Target, methylated-DNA–[protein]-cysteine S-methyltransferase: MTNFSEHALEVTKRIPKGKVATYADIAKAAGSPKAARAVGSALRKNKNLIIIPCHRVVRSDGFVGCYSGKGDKTGLLVAEGVAVVNGRVELARYKCRLEQIID

Starting antibody Fv: VH: QVQLVQSGAEVKKPGASVKLSCKASGFIIKFYRISWVRQAPGQGLEWMGEIRAGLDTKNYAQKFQGRVTITADTSTSTAYMELSSLRSEDTAVYYCARFKRFRDPGGNPTKGQYFDSWGQGTLVTVSS VL: DIQMTQSPSSLSASVGDKVTITCHASQGISNYLAWYQQKPGKAPKPLIYAASSLQSGVPSRFSGGGSGADYTLTISSLQPEDFATYYCQQYSSNSYTFGQGTKVEIK

Computed backbone of the complex, before any changes:
Amino acid sequence: MTNFSEHALEVTKRIPKGKVATYADIAKAAGSPKAARAVGSALRKNKNLIIIPCHRVVRSDGFVGCYSGKGDKTGLLVAEGVAVVNGRVELARYKCRLEQIID
Amino acid sequence: QVQLVQSGAEVKKPGASVKLSCKASGFIIKFYRISWVRQAPGQGLEWMGEIRAGLDTKNYAQKFQGRVTITADTSTSTAYMELSSLRSEDTAVYYCARFKRFRDPGGNPTKGQYFDSWGQGTLVTVSS
Amino acid sequence: DIQMTQSPSSLSASVGDKVTITCHASQGISNYLAWYQQKPGKAPKPLIYAASSLQSGVPSRFSGGGSGADYTLTISSLQPEDFATYYCQQYSSNSYTFGQGTKVEIK
Repeated sequence: MTNFSEHALEVTKRIPKGKVATYADIAKAAGSPKAARAVGSALRKNKNLIIIPCHRVVRSDGFVGCYSGKGDKTGLLVAEGVAVVNGRVELARYKCRLEQIID
Repeated sequence: QVQLVQSGAEVKKPGASVKLSCKASGFIIKFYRISWVRQAPGQGLEWMGEIRAGLDTKNYAQKFQGRVTITADTSTSTAYMELSSLRSEDTAVYYCARFKRFRDPGGNPTKGQYFDSWGQGTLVTVSS
Repeated sequence: DIQMTQSPSSLSASVGDKVTITCHASQGISNYLAWYQQKPGKAPKPLIYAASSLQSGVPSRFSGGGSGADYTLTISSLQPEDFATYYCQQYSSNSYTFGQGTKVEIK
């Protein structure tokens, strides 16, 4: 696991329940702003789905997608109080702030 | 495994400046607050200020405003403290410390916050 | 700044004694309080956070209590390794302050 991958997982771990972050936001916070695809790779390789809330990571247009192939990503988000409409999350309402993930 | 290793002791004259370093390992410095706390000989602990490296925001104790500068380099995992216009009263051991916030299962901060890891301390002696 | 006043400034005690140290804040701090132990020549070690929560690895003879502006650290049965200086510290404001310390010495 690379340093960037570890940083991306650490950022993802800190996303609050009821909020989301974009792949680009995580890439920026992990130190490589242009590496959004590498965030996706790190999340797909992650074995610990209970501790790391990968379902809270969405595209920059708010599209939720299907992260794990069989996961109910939309259902997990709705259970956490995140509204999903036509497969998308309203980022102005649900995107977390950097202050919420840094001690 | 969390570790903070500080630079070596310094001897300075009044009016000079000193810049101390604090190298972090075992954690990602940009996600934590790093504080500097000093202790004059035979005295108690005195908080000087902090940096939130990931936000590049600083907060200084009023006593040290204008004399202290705290910085961090996330690429080298190192925090720094510079104290200017040194006086004999600045003779102290200077500690860096990590301020940690425990988070609940939903990822929100709790009241569990404190300096959970400290560097070994750096003695700065200011003498004529 | 919130001023933190510890009492006593020092005390002498024997192994096995119960020791209580108090910490008074100049205003309410809502249990945003930590306790540290420091031995000569060493950095402080955390003992208690959130007024009463024990740091991992700290012996159960240490306990914290209090609320509002008044807090206590109790050592139920003093051991030889407990002879040290103890500090309270508030983190209710973003300008952290420590008590002046309480030195616990062997009698």

The site on this DNA repair protein spans a helical face from Glu6 to Arg14, the loop around Pro16 and Lys17, the turn near Ala29, and the tail from Leu98 to Asp103. Antibody residues carry H: for the heavy chain or L: for the light, numbered sequentially along each chain. Residues without a prefix belong to the target.

Nothing here is measured in a lab: both structures and outcomes are computed. Each variant is built on, and compared with, the baseline, the best design so far.

## Positions 30, 106 and 107

What does H:K30A/G106V/G107A do to predicted binding? It weakens it sharply.

In the baseline, H:Lys30 hydrogen-bonds to the Ala29 backbone, H:Gly106 pairs backbone to backbone with Lys17, and H:Gly107 grazes Arg14 and Pro16. The variant removes the lysine's amine and may stiffen CDR-H3, but it has no reliable pose to show which matters.

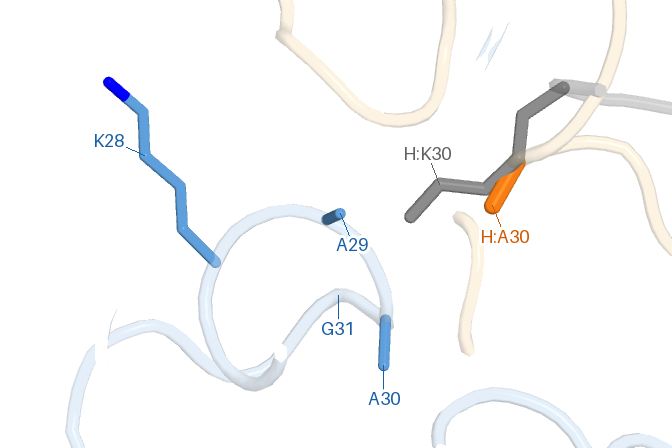
H:K30A beside target Lys28, Ala29, Ala30 and Gly31, with the old side chain gray, the new one orange and target residues blue. Each close-up shows one of several predicted models, with close polar atoms joined by dashes; the description keeps to bonds found in a majority of the models.

## Position 52

Is H:R52W predicted to be beneficial, detrimental or neutral? Detrimental.

H:Arg52 in CDR-H2 donates a hydrogen bond to the Ile102 backbone. With tryptophan, the complex cannot be placed confidently. A rigid ring probably reaches the acidic tail less well than a flexible, positive side chain.

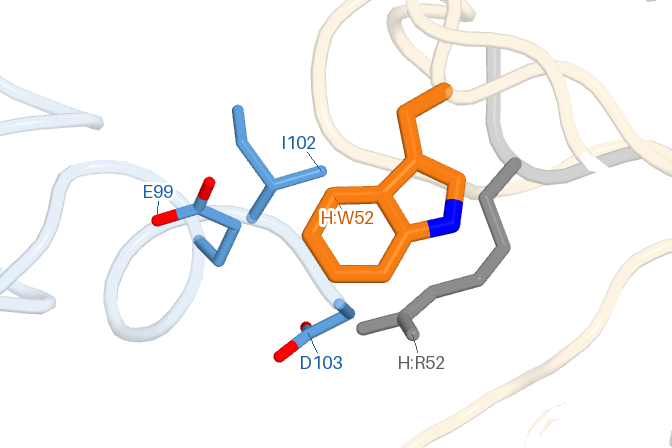
H:R52W beside target Glu99, Ile102 and Asp103.

## Positions 32, 55 and 101

Would H:Y32P/L55T/R101F be a step backward? Yes, predicted binding worsens greatly.

Before the change, H:Tyr32 hydrogen-bonds to Arg14, H:Leu55 rests on Leu98 and Ile102, and H:Arg101 lies against Asp103, bonding to it through its backbone. No dependable pose remains. A lost hydroxyl, a smaller hydrophobic surface and a lost charge could each contribute.

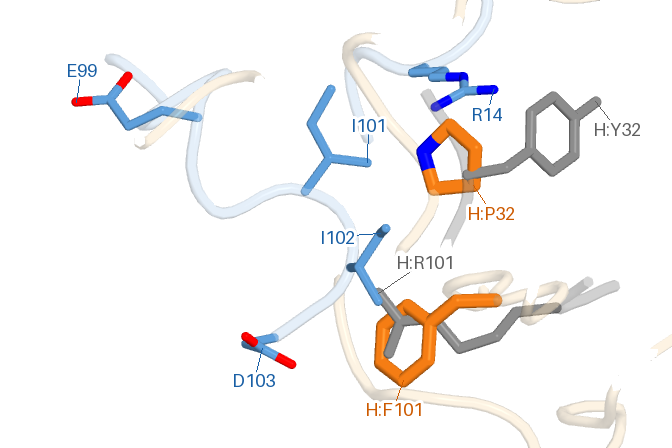
H:Y32P/R101F near target Arg14, Glu99, Ile101, Ile102 and Asp103.

## Positions 52, 99 and 103

Is H:R52E/F99G/R103H predicted to be the better binder? No, far worse.

H:Arg103 forms a salt bridge with Asp103, bonds to the Gln100 backbone and leans on Ile101, while H:Phe99 just brushes Asp103. The variant's placement is uncertain. Trading two arginines for an acid and a mostly neutral histidine plausibly suits the negative tail poorly.

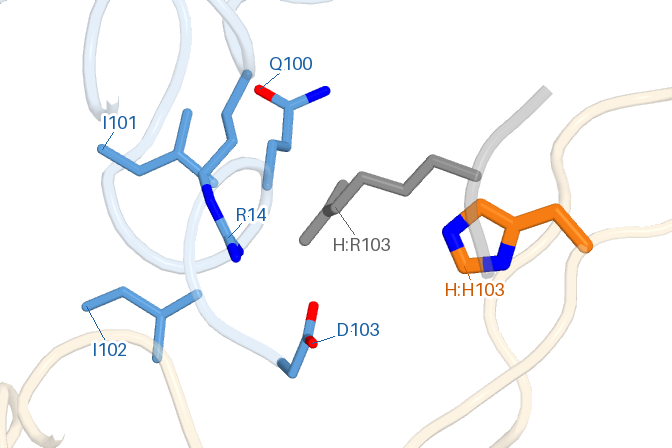
H:R103H, laid onto the baseline pose, with target Arg14 and Gln100 to Asp103.

## Position 108

Is H:N108Y expected to bind more strongly than the baseline, or more weakly? More strongly.

H:Asn108 in CDR-H3 hardly reaches Pro16. Tyrosine packs against it and hydrogen-bonds to the Lys17 backbone. Aromatic rings sit well on proline, and the added reach probably explains the gain. This variant becomes the baseline.

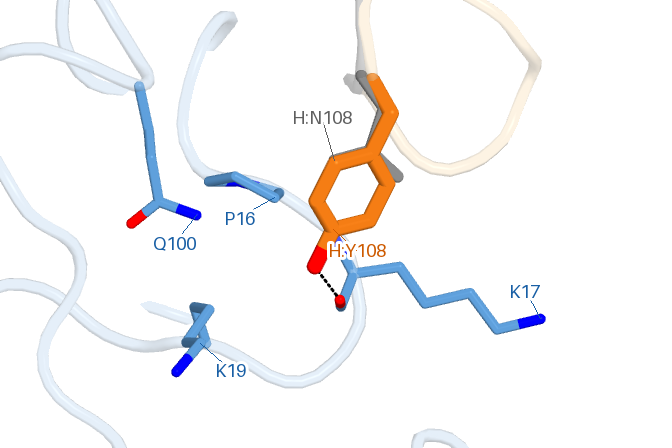
H:N108Y with target Pro16, Lys17, Lys19 and Gln100.

## Positions 100, 103 and 106

Does H:K100Q/R103Y/G106Y make the antibody stick better in the model? No, much worse.

H:Lys100 has no steady contact, but H:Arg103 holds Asp103 and H:Gly106 meets Lys17. The variant strips two positive charges from CDR-H3 and adds two bulky rings. Without a trustworthy pose, these effects cannot be separated.

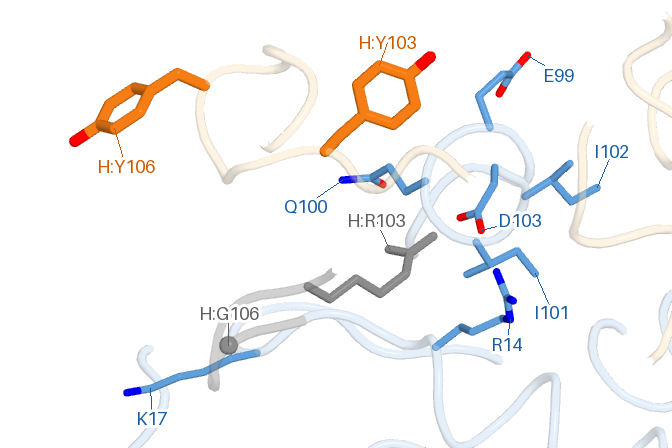
H:R103Y/G106Y, laid onto the baseline pose, with target Arg14, Lys17 and Glu99 to Asp103.

## Position 103

What does H:R103G do to computed binding? It weakens it severely.

Glycine can supply neither the salt bridge to Asp103 nor the arginine's reach to the Gln100 backbone, and no convincing pose emerges. This lone substitution suggests that the arginine is worth keeping despite the like charge of nearby Arg14, though added loop flexibility may also hurt.

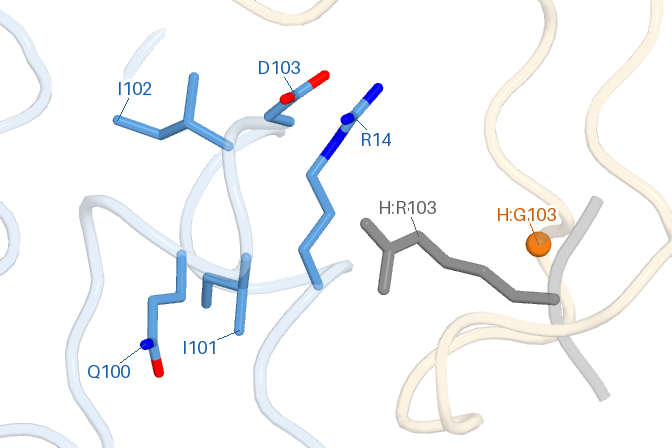
H:R103G near target Arg14 and Gln100 to Asp103.

## Positions 28, 31 and 106

Is the predicted effect of H:I28T/F31L/G106S beneficial, detrimental or neutral? Neutral, so the baseline stays.

H:Thr28 keeps isoleucine's contact with His7 but loses Glu10. H:Leu31 covers Glu10, Val11 and Arg14 as phenylalanine does, giving up Ile102 and adding a backbone hydrogen bond to Arg14. H:Ser106 retains the Lys17 backbone bond and adds packing. Gains and losses may simply cancel.

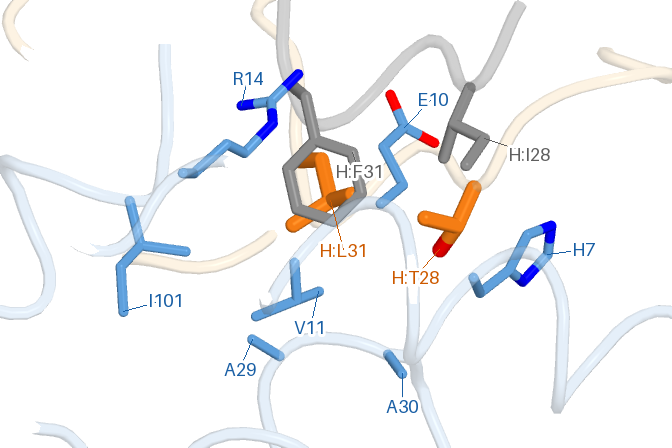
H:I28T/F31L with target His7, Glu10, Val11, Arg14, Ala29, Ala30 and Ile101.

## Positions 55, 101 and 106

Would H:L55V/R101Y/G106L set the design back? Yes, predicted binding falls steeply.

Valine shortens the side chain resting on Leu98 and Ile102, tyrosine removes a positive charge beside Asp103, and leucine adds bulk at Lys17. The pose is too uncertain to single out a cause.

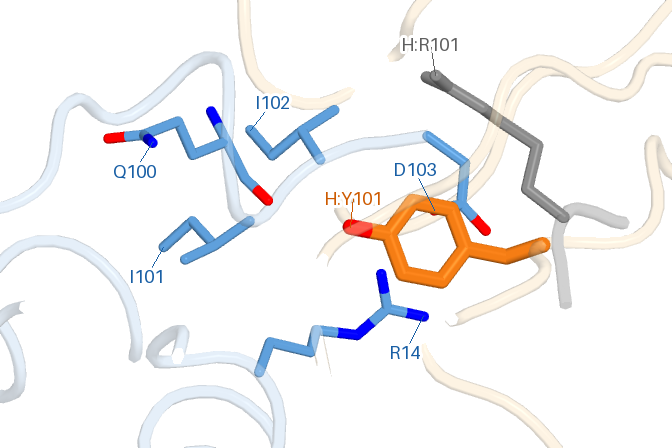
H:R101Y, laid onto the baseline pose, with target Arg14 and Gln100 to Asp103.

## Position 106

Is H:G106Y predicted to bind better? No, worse.

Tyrosine keeps glycine's backbone bond with Lys17 and adds packing there, but H:Tyr108 loses its own hydrogen bond to that residue. The neighbouring tyrosines may compete, so that a new contact costs an existing one.

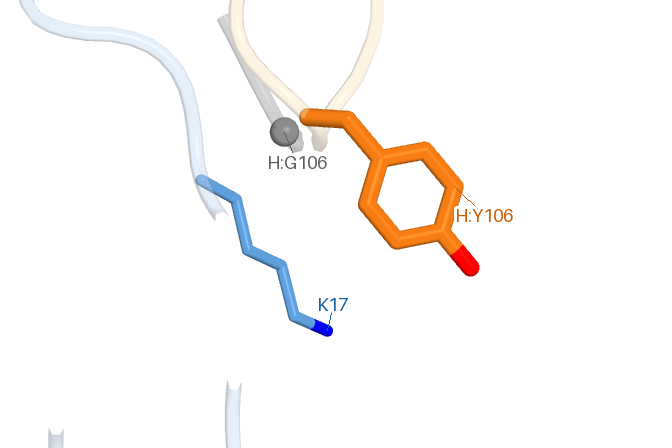
H:G106Y beside target Lys17.

## Positions 52, 103 and 107

Is H:R52H/R103W/G107W modelled as a stronger binder or a weaker one? A much weaker one.

In this baseline H:Arg52 only skims the tail, and H:Gly107 skims Arg14 and Pro16. Tryptophan at H:103 cannot form the Asp103 salt bridge, a likely contributor, although crowding at H:107 is also possible. The model settles on no firm pose.

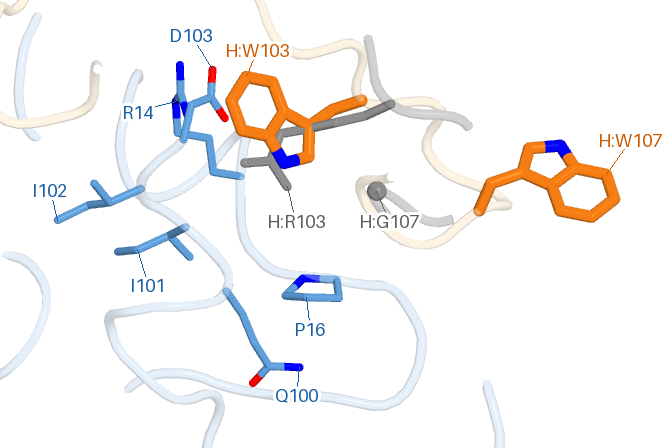
H:R103W/G107W, laid onto the baseline pose, with target Arg14, Pro16 and Gln100 to Asp103.

## Positions 55, 56 and 106

Does H:L55F/D56G/G106F help the antibody hold on? Yes, predicted binding improves, and this becomes the baseline.

H:Phe55 packs on Glu99 and Ile102, where leucine meets Leu98 and Ile102. H:Phe106 keeps the Lys17 backbone bond and adds packing, this time without costing H:Tyr108 its hydrogen bond. Neither residue at H:56 makes steady contact, though removing an acid may suit the negative tail.

Elsewhere, H:Lys30 gains hydrogen bonds to His7 and the Ala30 backbone, while H:Tyr32 loses its bond to Arg14, and H:Phe31 and H:Arg33 lose theirs to Asp103. No single substitution can take the credit.

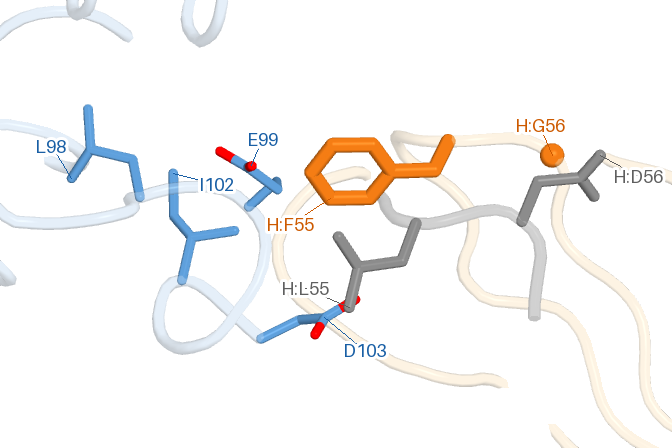
H:L55F/D56G with target Leu98, Glu99, Ile102 and Asp103.

## Positions 53, 54 and 114

What does H:A53V/G54L/Y114L do to predicted binding? It strengthens it, and all three substitutions carry forward.

H:Gly54 has no steady contact, whereas leucine reaches Ala29 and Ile102, both nonpolar partners. H:Arg52 trades its Asp103 salt bridge for hydrogen bonds to the Ile102 and Asp103 backbone. H:53 and H:114 stay clear of the target before and after. The leucine at H:54 is a plausible source of the gain, but it is not tested alone.

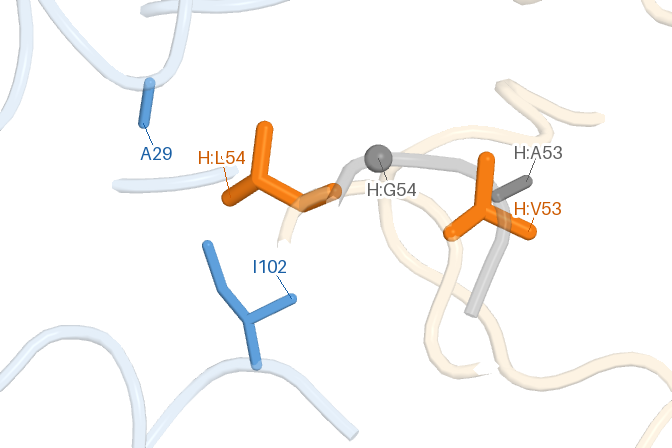
H:A53V/G54L beside target Ala29 and Ile102.

## Positions 28, 56 and 103

Does the model make H:I28T/G56T/R103Y beneficial, detrimental or neutral? Detrimental.

H:Ile28 packs along Glu6, His7 and Glu10; threonine packs only on His7 and hydrogen-bonds to Glu10. H:Thr56, like glycine, has no steady partner. H:Tyr103 replaces the Asp103 salt bridge with a hydrogen bond. Since H:I28T also appears in a neutral variant, the lost charge is the likelier cause.

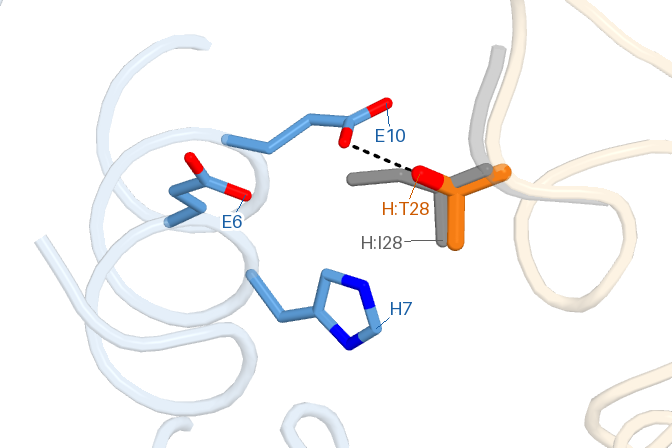
H:I28T against target Glu6, His7 and Glu10.

## Positions 28, 55 and 101

Would H:I28L/F55Y/R101N be a step backward? Yes, a large one in predicted binding.

Leucine reshapes the contact with the helix, tyrosine brings a hydroxyl to the patch at Leu98, Glu99 and Ile102, and asparagine removes a charge beside Asp103. No reliable pose results. Every variant replacing H:Arg101 fares badly, though always with other substitutions present.

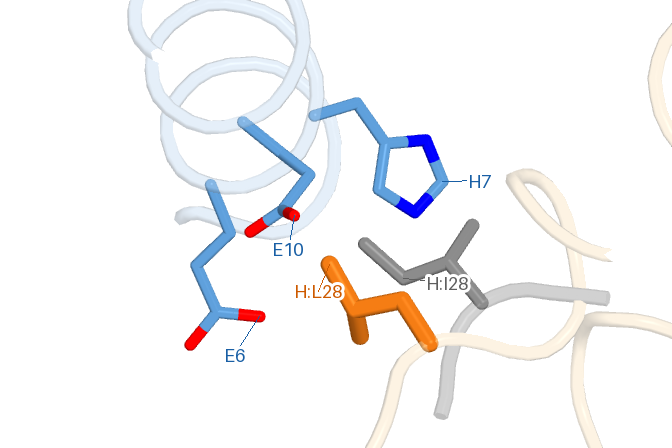
H:I28L against target Glu6, His7 and Glu10.

## Position 33

Is H:R33P predicted to be the better binder? No, far worse.

H:Arg33 lies against Asp103, while proline makes no steady contact. H:Arg52 regains a salt bridge with Asp103 but loses its bond to the Glu99 backbone. H:Lys30 and H:Phe31 also lose hydrogen bonds, to His7 and Arg14 respectively, suggesting that proline disturbs CDR-H1 as well as removing a charge.

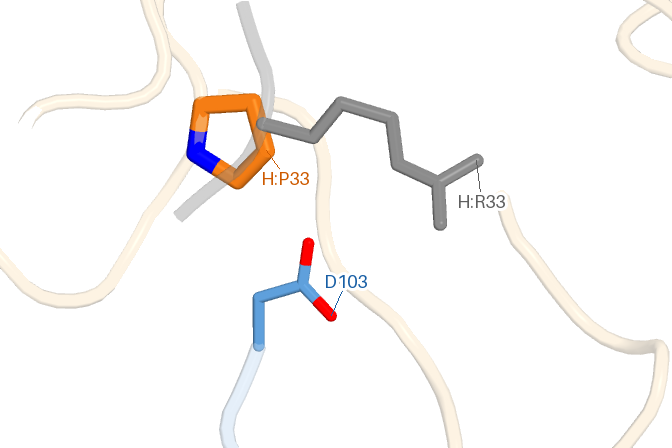
H:R33P beside target Asp103.

## What this target wants

The best design carries H:A53V/G54L/L55F/D56G/G106F/N108Y/Y114L: VH: QVQLVQSGAEVKKPGASVKLSCKASGFIIKFYRISWVRQAPGQGLEWMGEIRVLFGTKNYAQKFQGRVTITADTSTSTAYMELSSLRSEDTAVYYCARFKRFRDPFGYPTKGQLFDSWGQGTLVTVSS VL: DIQMTQSPSSLSASVGDKVTITCHASQGISNYLAWYQQKPGKAPKPLIYAASSLQSGVPSRFSGGGSGADYTLTISSLQPEDFATYYCQQYSSNSYTFGQGTKVEIK

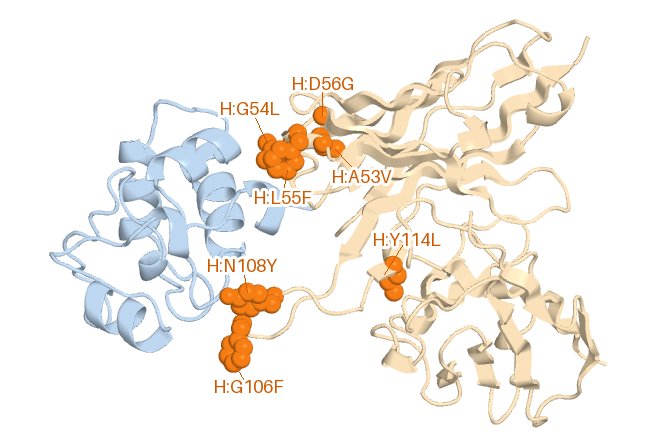
The whole final complex, with the target pale blue, the binder pale orange and side chains that differ from the start as orange spheres.

This design is predicted to bind far better than the start, through a confidently modelled interface carried by the heavy chain.

The predictions favor arginines around the target's acidic tail: H:Arg103 for the Asp103 salt bridge, H:Arg52 for backbone hydrogen bonds, and H:Arg33 and H:Arg101 alongside Asp103. Single substitutions support the first three, while the evidence for H:Arg101 comes only from combinations.

They also favor hydrophobic side chains on the surrounding surface. H:Ile28 and H:Phe31 cover the helix, with H:Lys30 bonding to His7 and the Ala29 turn. H:Leu54 and H:Phe55 meet Ile102 and its neighbours. At Pro16 and Lys17, H:Tyr108 supplies a ring and a hydrogen bond, the only gain isolated to one substitution, and H:Phe106 fits beside it.

The predictions argue against replacing those arginines, putting proline in CDR-H1, or adding a side chain that costs a neighbour its hydrogen bond, as tyrosine does at H:106.